The target is BTG from Parelaphostrongylus tenuis, possibly a single domain of it: MYTELKELVNFLALYLLGIVPRRPASLFICQLANHLVHRFRGCQWDINNPKKDEQRRIVRLKVSGFTDQLITLAATEIGLSAEEILECLPDNIFLYINPGEVYYRAGEGSPPVPIWTGKAGVDPDLT

The starting binder is a nanobody, numbered sequentially along its chain: EVQLVESGGGLVQPGGSLRLSCAASGVDSDNSLTGWFRQAPGKGREFVATHIYRKYRVRTNYADSVKGRFTISRDNAGNSVYLQMNSLRAEDTAVYYCLFANLYLSPSHPRGFYWGQGTQVTVSS

A model of the two together, with the target as the first chain:
């Protein structure tokens, strides 16, 4: 779980280059990852069936004007402008986080675009 | 299909000026983040300047070390990005990289992030 979430937030951090100073950007991605870990602990994290509970883990970014509230919450908690962060982030993507894979779709029904594939991180509740 | 080609680097004396160009092809110029980064020998890539364009809204940001000396701009068509570098110093010596990111992703533009190959800038007496 932690490995997959690290790869997700590092993907978002690429878009923050040059708008957010390195130190506040690092605090933002850590805060966002912590919120997502907390949300995903209620999901079935099955290394042998990675797609299980996938629908409960989808993070929406500016899809029909909707952005996952954990993104704006993480920004405001560290004193950053959520509007300024959202302006540099990509529009119209669905982010998927499963054991051993992180990917996005650029619009509903689009082909998946890999962010990361690798060894599945363990469920922290089972260790 | 996205290609970024930097040009305009070279050797210049301290206090001199250079203008870097980045020609972009295969890009969506209406919703983009463009920028310049630099890498000195033995160091990581360092932010220099960024330009966000969202349907005619423009935002620019500069590293503190280049504020007031460097200016980022783009042409009206959005196919070229420029870095005007004035009052150059020895510490500005680096390979300069152009960055492009699509900010609206779609099936026709599913990839969001691209780097150029780099152009050398050397500031020396």
């Amino acid at each position: 779980m932690y490995t997959e979430l690290k790869e997700l937030v590092n993907f978002l951090a690429l878009y923050l280059l040059g708008i957010v100073p390195r130190r506040p950007a690092s605090l933002f991605i850590c805060q966002l990852a912590n919120h997502l870990v907390h949300r995903f602990r209620g999901c079935q994290w099955d290394i042998n069936n990675p797609k299980k509970d996938e629908q409960r883990r989808i993070v929406r970014l500016k899809v029909s004007g909707f952005t996952d509230q954990l993104i704006t919450l993480a920004a405001t908690e560290i004193g950053l402008s959520a509007e300024e962060i959202l302006e540099c982030l990509p529009d119209n993507i669905f982010l998927y986080i499963n054991p051993g894979e992180v990917y996005y779709r650029a619009g509903e029904g689009s082909p998946p675009v890999p962010i990361w594939t690798g060894k599945a991180g363990v469920d922290p509740d089972l260790t | 299909e996205v290609q970024l080609v930097e040009s305009g680097g070279g050797l210049v004396q301290p206090g001199g000026s250079l203008r870097l160009s980045c020609a972009a092809s295969g890009v969506d110029s209406d919703n983009s983040l463009t920028g310049w980064f630099r890498q000195a020998p033995g160091k990581g890539r360092e932010f220099v300047a960024t330009h966000i364009y969202r349907k005619y809204r423009v935002r620019t940001n500069y590293a503190d070390s280049v504020k007031g000396r460097f200016t980022i701009s783009r042409d009206n068509a959005g196919n070229s990005v420029y870095l005007q570098m004035n009052s150059l110093r020895a510490e500005d010596t680096a390979v300069y990289y152009c960055l492009f990111a699509n900010l609206y992703l779609s099936p026709s533009h599913p990839r969001g992030f691209y780097w150029g190959q780099g152009t050398q800038v050397t500031v020396s007496s």

All structures and effects on binding here are computed estimates, and none has been tested by experiment.

The first mutant changes three residues in the binder's CDR3: Tyr104 to Leu, Leu105 to Ile and Pro107 to Phe. It is disfavored by the calculation. In the starting design, Tyr104 rests against the target's Asp91 and Asn92, while Leu105 lies among the target's Pro90, Ile93, Tyr104 and Ala106. The mutant has no reliable pose, so the cause cannot be traced.

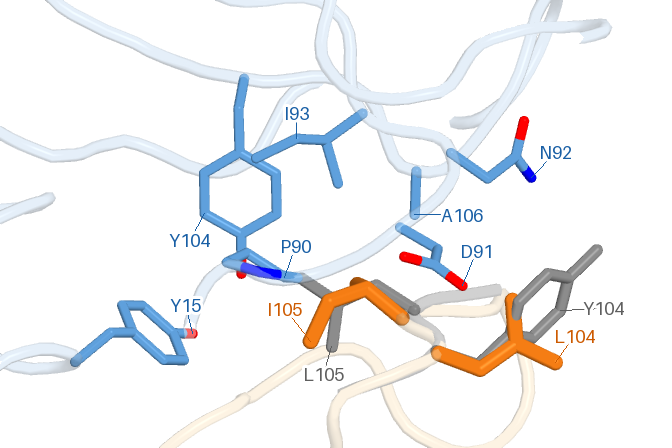
Binder Leu105 to Ile and Tyr104 to Leu near target Pro90 to Ile93, with old side chains gray, new ones orange and target residues blue. Each close-up shows one of several predicted models, with close polar atoms joined by dashes; only those that persist from model to model count as bonds in the text.

Ile52 to Leu in CDR2, with Gly112 to Ala in CDR3, is predicted to strengthen binding. Leu52 keeps the contacts with target Ile19 and Cys88. Where glycine only grazed the target, Ala112 packs against target Phe11 and Tyr104 and hydrogen-bonds to the latter through its backbone. A methyl group plausibly suits this aromatic patch, though neither change is tested alone. Both carry forward into the running best.

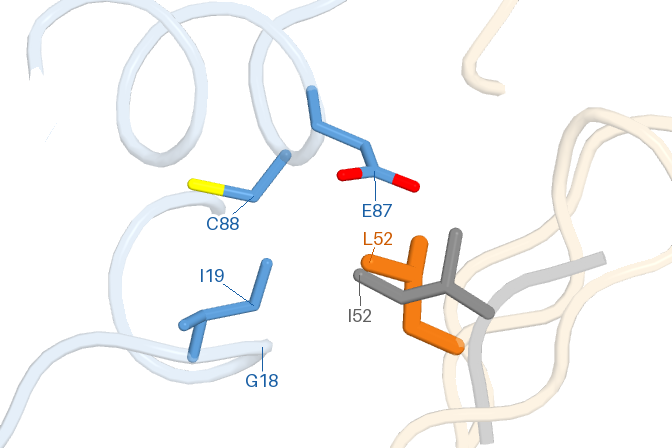
Binder Ile52 to Leu beside target Gly18, Ile19, Glu87 and Cys88.

Next come Arg54 to Tyr, Ala101 to Asn and Pro110 to Val, which together are strongly disfavored. No dependable pose emerges. In the running best, binder Arg54 forms a salt bridge with target Asp91 and hydrogen-bonds to the backbone of Glu87 and Leu89, despite the like charge of nearby Lys62. Neutral tyrosine cannot supply that salt bridge. The other changes may also disturb contacts with target Tyr15 and Tyr104.

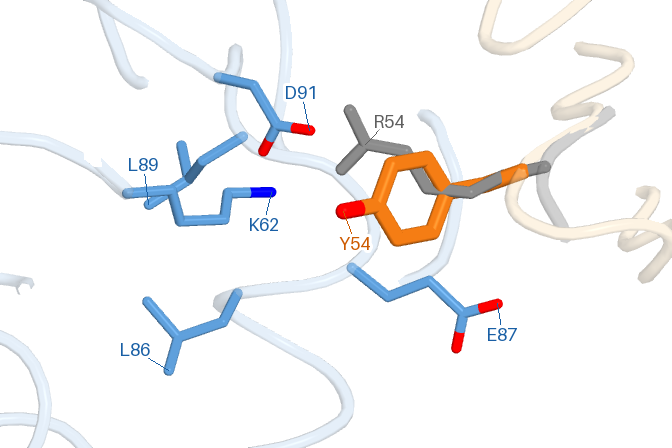
Binder Arg54 to Tyr, laid onto the earlier pose, near target Lys62, Glu87 and Asp91.

A mutant combining Thr50 to Ile, Arg54 to Tyr and Phe113 to Tyr is far inferior by the score. Its placement is also uncertain. Besides losing the arginine, it removes the Thr50 hydroxyl that bonds to the backbone of target Leu17, and adds a hydroxyl where Phe113 meets target Phe11, Leu14 and Tyr15. Each could contribute.

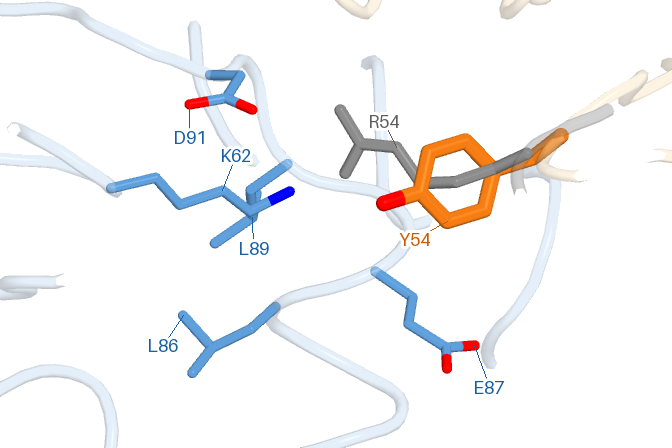
Binder Arg54 to Tyr among target Lys62, Glu87, Leu89 and Asp91.

With Arg59 to Asn, Ser106 to Tyr and Arg111 to Ile, binding is predicted to weaken greatly. Binder residues 106 and 111 hardly reach the target, whereas Arg59 lies against target Ile19 and pairs with Glu87. Losing that charge is a reasonable suspect, but the model cannot place this mutant with confidence.

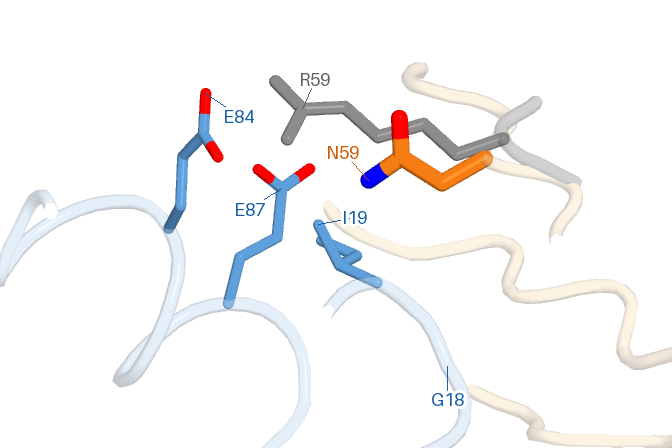
Binder Arg59 to Asn, laid onto the earlier pose, near target Ile19, Glu84 and Glu87.

The calculation disfavors Arg54 to Thr paired with Leu103 to Tyr. In CDR3, Tyr103 keeps the leucine's contacts with target Tyr15 and Asp91, and adds packing and a hydrogen bond at Cys88. The short Thr54, however, makes no lasting contact, and binder Arg59 loses its salt bridge to target Glu87. The lost charge pairs appear to outweigh the gains.

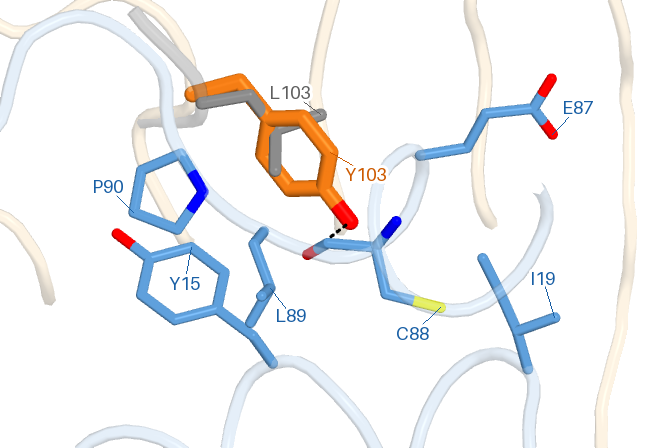
Binder Leu103 to Tyr beside target Tyr15, Cys88 and Leu89.

Leu105 to Pro with Ser106 to Thr leaves the score essentially unchanged, and the running best stays. Proline lacks an amide hydrogen, and the leucine's backbone bonds to target Asp91 and Asn92 disappear, along with packing on target Tyr104 and Ala106. Pro105 sits against target Pro90 and Ile93 instead, while Thr106 remains peripheral. New contacts from binder Asn61 and Pro107 may compensate.

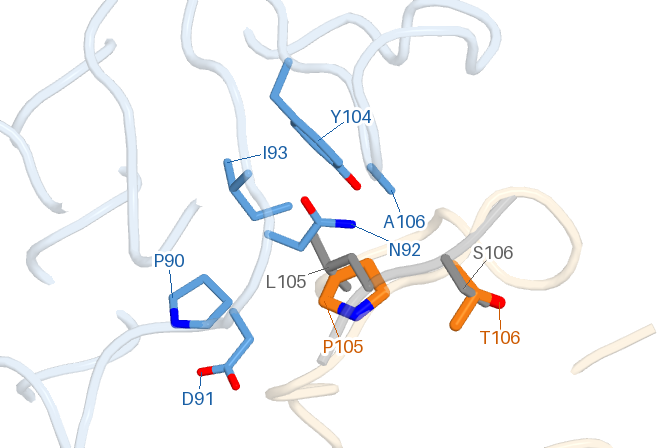
Binder Leu105 to Pro and Ser106 to Thr near target Pro90, Ile93 and Ala106.

Tyr104 to Arg with Leu105 to Pro is likewise neither favored nor disfavored, and is not kept. Pro105 again meets target Pro90 and Ile93. Binder Arg104 only brushes target Asp91, where the tyrosine packed on both Asp91 and Asn92. Placing opposite charges near each other does not guarantee a salt bridge.

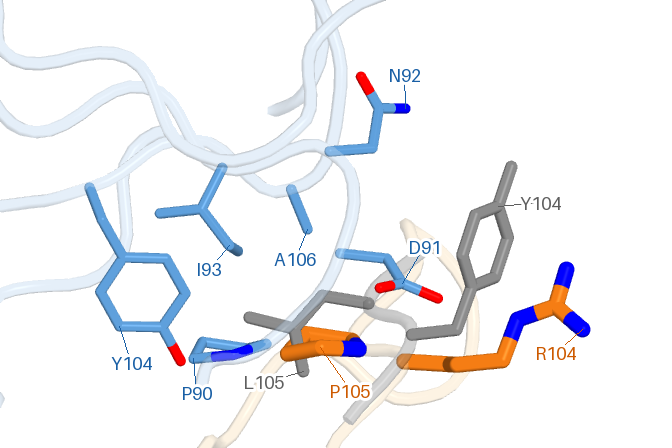
Binder Leu105 to Pro and Tyr104 to Arg near target Pro90, Asp91, Asn92 and Ile93.

Leu33 to Tyr in CDR1, together with Ala101 to Ser, is inferior by the score. Tyr33 hydrogen-bonds to the backbone of target Leu14 and Leu17, and Ser101 replaces packing on target Tyr15 with a hydrogen bond. Meanwhile binder Thr50 loses target Leu17, and binder Arg59 leaves Ile19. Burying polar groups costs their bonds to water, which may explain why the new bonds do not pay on this largely nonpolar surface.

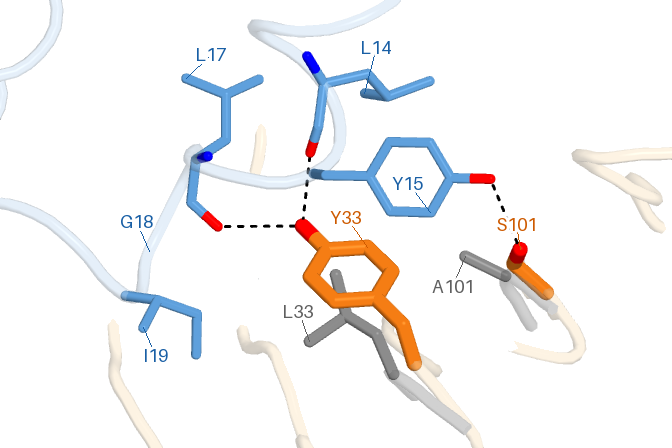
Binder Leu33 to Tyr and Ala101 to Ser beside target Leu14, Tyr15, Leu17 and Ile19.

Arg57 to Glu and Leu105 to His are predicted to weaken binding sharply. The binder adopts a different pose, with His105 against target Glu7, Ile115 and Trp116, and Glu57 bonded to target Tyr15. Arg57 had paired with target Glu87, so reversing its charge may make the original placement repulsive.

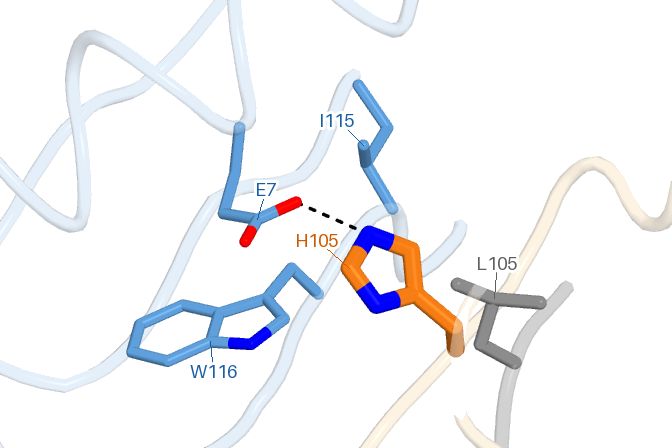
Binder Leu105 to His, with the old binder laid onto the new pose, near target Glu7, Ile115 and Trp116.

The combination of Arg59 to Glu, Leu103 to Phe and Phe113 to His is disfavored. Phe103 extends its packing to target Cys88 and Leu89, and His113 keeps the same neighbors with a more polar ring. But target Glu87 loses its salt bridges to both binder residues 57 and 59, which suggests that an acid is poorly suited here.

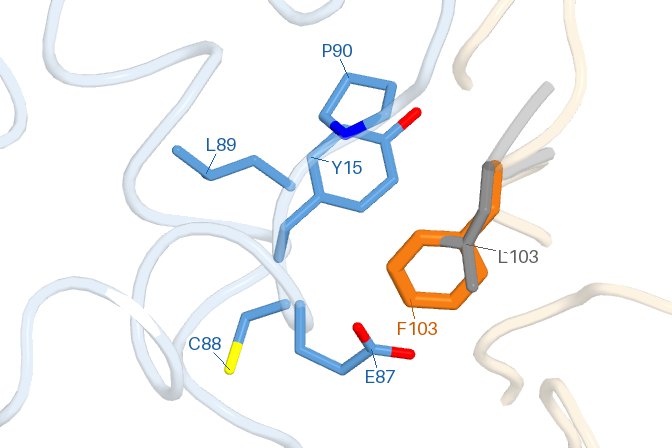
Binder Leu103 to Phe beside target Tyr15, Cys88 and Leu89.

Changing Pro107 to Lys and Phe113 to Pro gives a much inferior score. The mutant has no trustworthy pose. Binder Pro107 made only glancing contacts, but Phe113 covered target Phe11, Leu14 and Tyr15. Proline would probably cover less of that patch and could distort the loop.

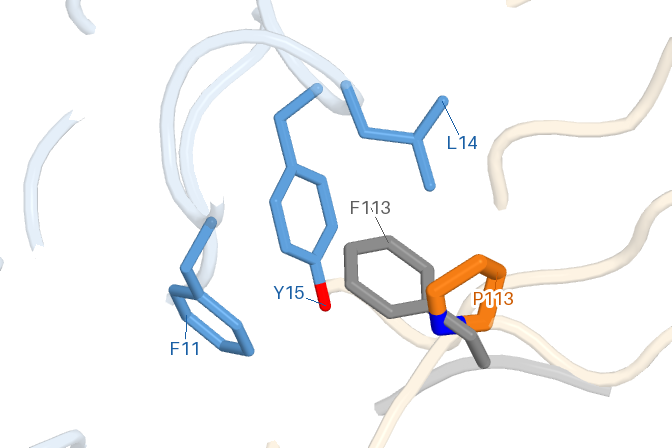
Binder Phe113 to Pro, laid onto the earlier pose, beside target Phe11, Leu14 and Tyr15.

Arg54 to Lys, Leu103 to Asp and Phe113 to Tyr are together heavily disfavored by the calculation. Lys54 is still positive and still close to target Lys62, yet loses the bonds to Asp91 and Leu89. Asp103 keeps its backbone bond to target Asp91, but neither it nor Tyr113 packs on target Tyr15. Both the polar network and the nonpolar cover are thinned.

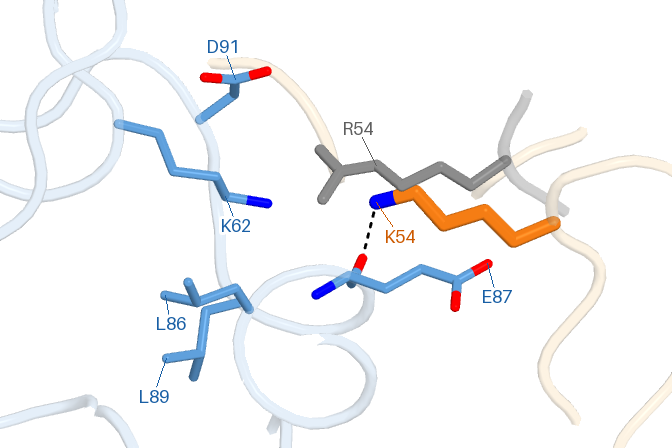
Binder Arg54 to Lys among target Lys62, Glu87, Leu89 and Asp91.

Leu33 to Ile, Leu105 to Pro and Ser106 to Thr make a mutant that is superior by the score. Ile33 keeps target Tyr15 and trades Gly18 for Ile19. Pro105 packs on target Pro90 and Ile93, this time retaining the backbone bond to Asn92, and binder Leu52 and Leu103 gain target Glu87 and Leu89, respectively. The changes at 105 and 106 were neutral as a pair, so Ile33 makes the difference in this setting, perhaps through a better nonpolar fit. All three enter the running best.

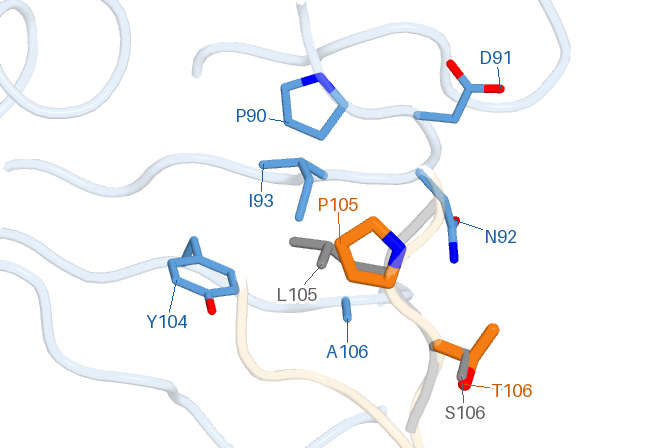
Binder Leu105 to Pro and Ser106 to Thr near target Pro90, Asn92 and Ile93.

Ala101 to Met with His109 to Asn is predicted to leave binding about the same, and is not retained. Met101 reaches target Leu14 as well as Tyr15, but binder Ile33 loses target Ile19. Binder position 109 stays clear of the target. There seems to be room at 101 for a larger nonpolar group, without evident benefit.

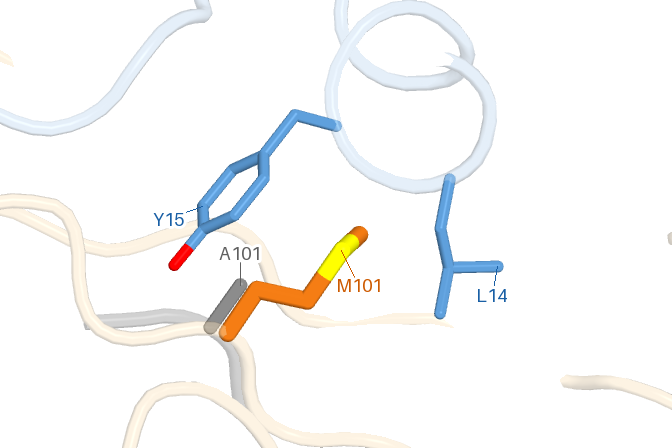
Binder Ala101 to Met beside target Leu14 and Tyr15.

The calculation strongly disfavors Leu103 to Val, Pro107 to Met and Arg111 to Ser. The shorter Val103 keeps target Tyr15 and Asp91 but misses Leu89. Met107 touches target Pro111 instead of Ser110, and Ser111 remains marginal. These modest shifts do not account for so large a drop.

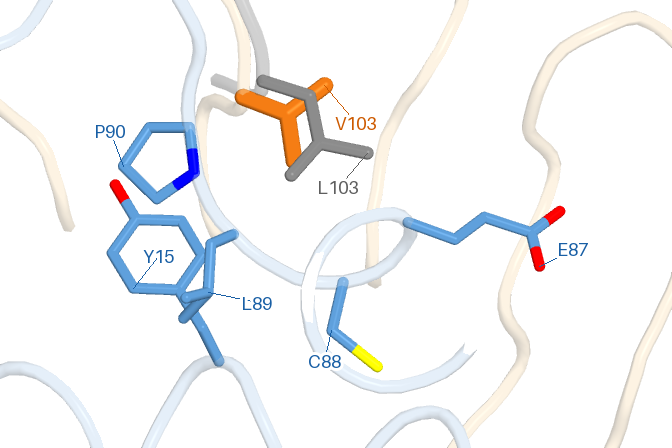
Binder Leu103 to Val beside target Tyr15 and Leu89.

For Asn102 to Glu, Ala112 to Pro and Phe113 to Met, much weaker binding is predicted. Binder residue 102 loses its backbone bond to target Tyr15. Pro112 still packs against the aromatic patch but cannot donate a backbone hydrogen bond, and the bond to target Tyr104 disappears. Met113 no longer reaches target Phe11. These losses may well add up.

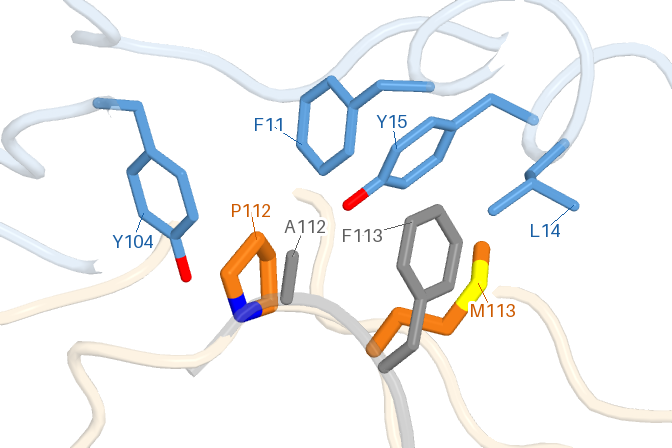
Binder Ala112 to Pro and Phe113 to Met beside target Phe11, Leu14, Tyr15 and Tyr104.

Asn102 to Phe with Tyr104 to Arg scores far below the running best. Phe102 preserves the backbone bond to target Tyr15, and binder Arg104 now forms a salt bridge with target Asp91. However, binder Leu52 and Arg59 both lose target Glu87. Since Arg104 was tolerated in an earlier background, Phe102 is the likelier cause, although this remains an inference.

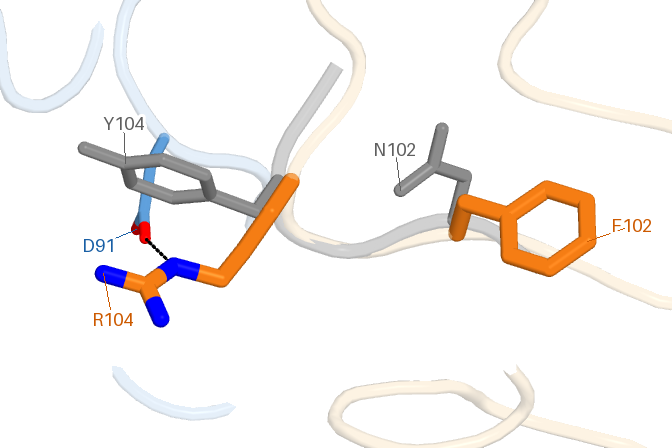
Binder Asn102 to Phe and Tyr104 to Arg, with target Asp91.

The best design overall carries Leu33 to Ile, Ile52 to Leu, Leu105 to Pro, Ser106 to Thr and Gly112 to Ala. It is far superior to the start by the score, with moderate confidence in its modeled interface.

Its sequence is: EVQLVESGGGLVQPGGSLRLSCAASGVDSDNSITGWFRQAPGKGREFVATHLYRKYRVRTNYADSVKGRFTISRDNAGNSVYLQMNSLRAEDTAVYYCLFANLYPTPSHPRAFYWGQGTQVTVSS

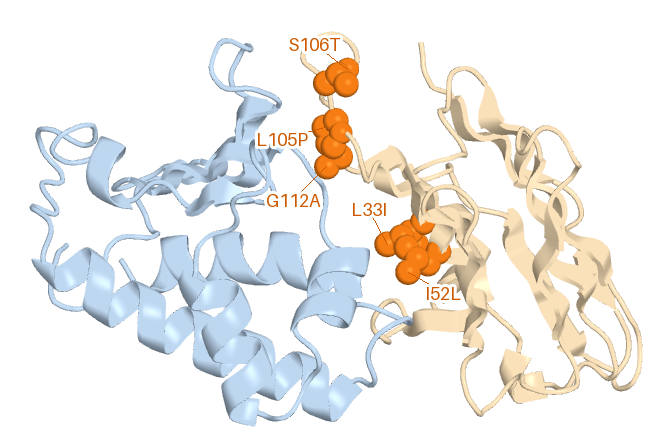
The final complex, with the target pale blue, the binder pale orange and side chains that differ from the start as orange spheres.

For this target, the predictions favor nonpolar cover over Phe11, Leu14, Tyr15 and Ile19, supplied by the binder's Ile33, Leu52, Ala101, Leu103, Ala112 and Phe113. They favor arginines at binder positions 54, 57 and 59, facing the target's Asp91 and Glu87. CDR3 adds backbone hydrogen bonds to the target's Tyr15, Asp91, Asn92 and Tyr104, with proline or leucine at 105 against the target's Ile93.

They argue against replacing those arginines, especially with acids, against polar side chains at 33, 101, 103 or 113, and against proline at 112 or 113. Replacing Asn102 or Pro107 also appears only in disfavored mutants. Because every mutant combines changes, these preferences are firmer as a pattern than at any single position.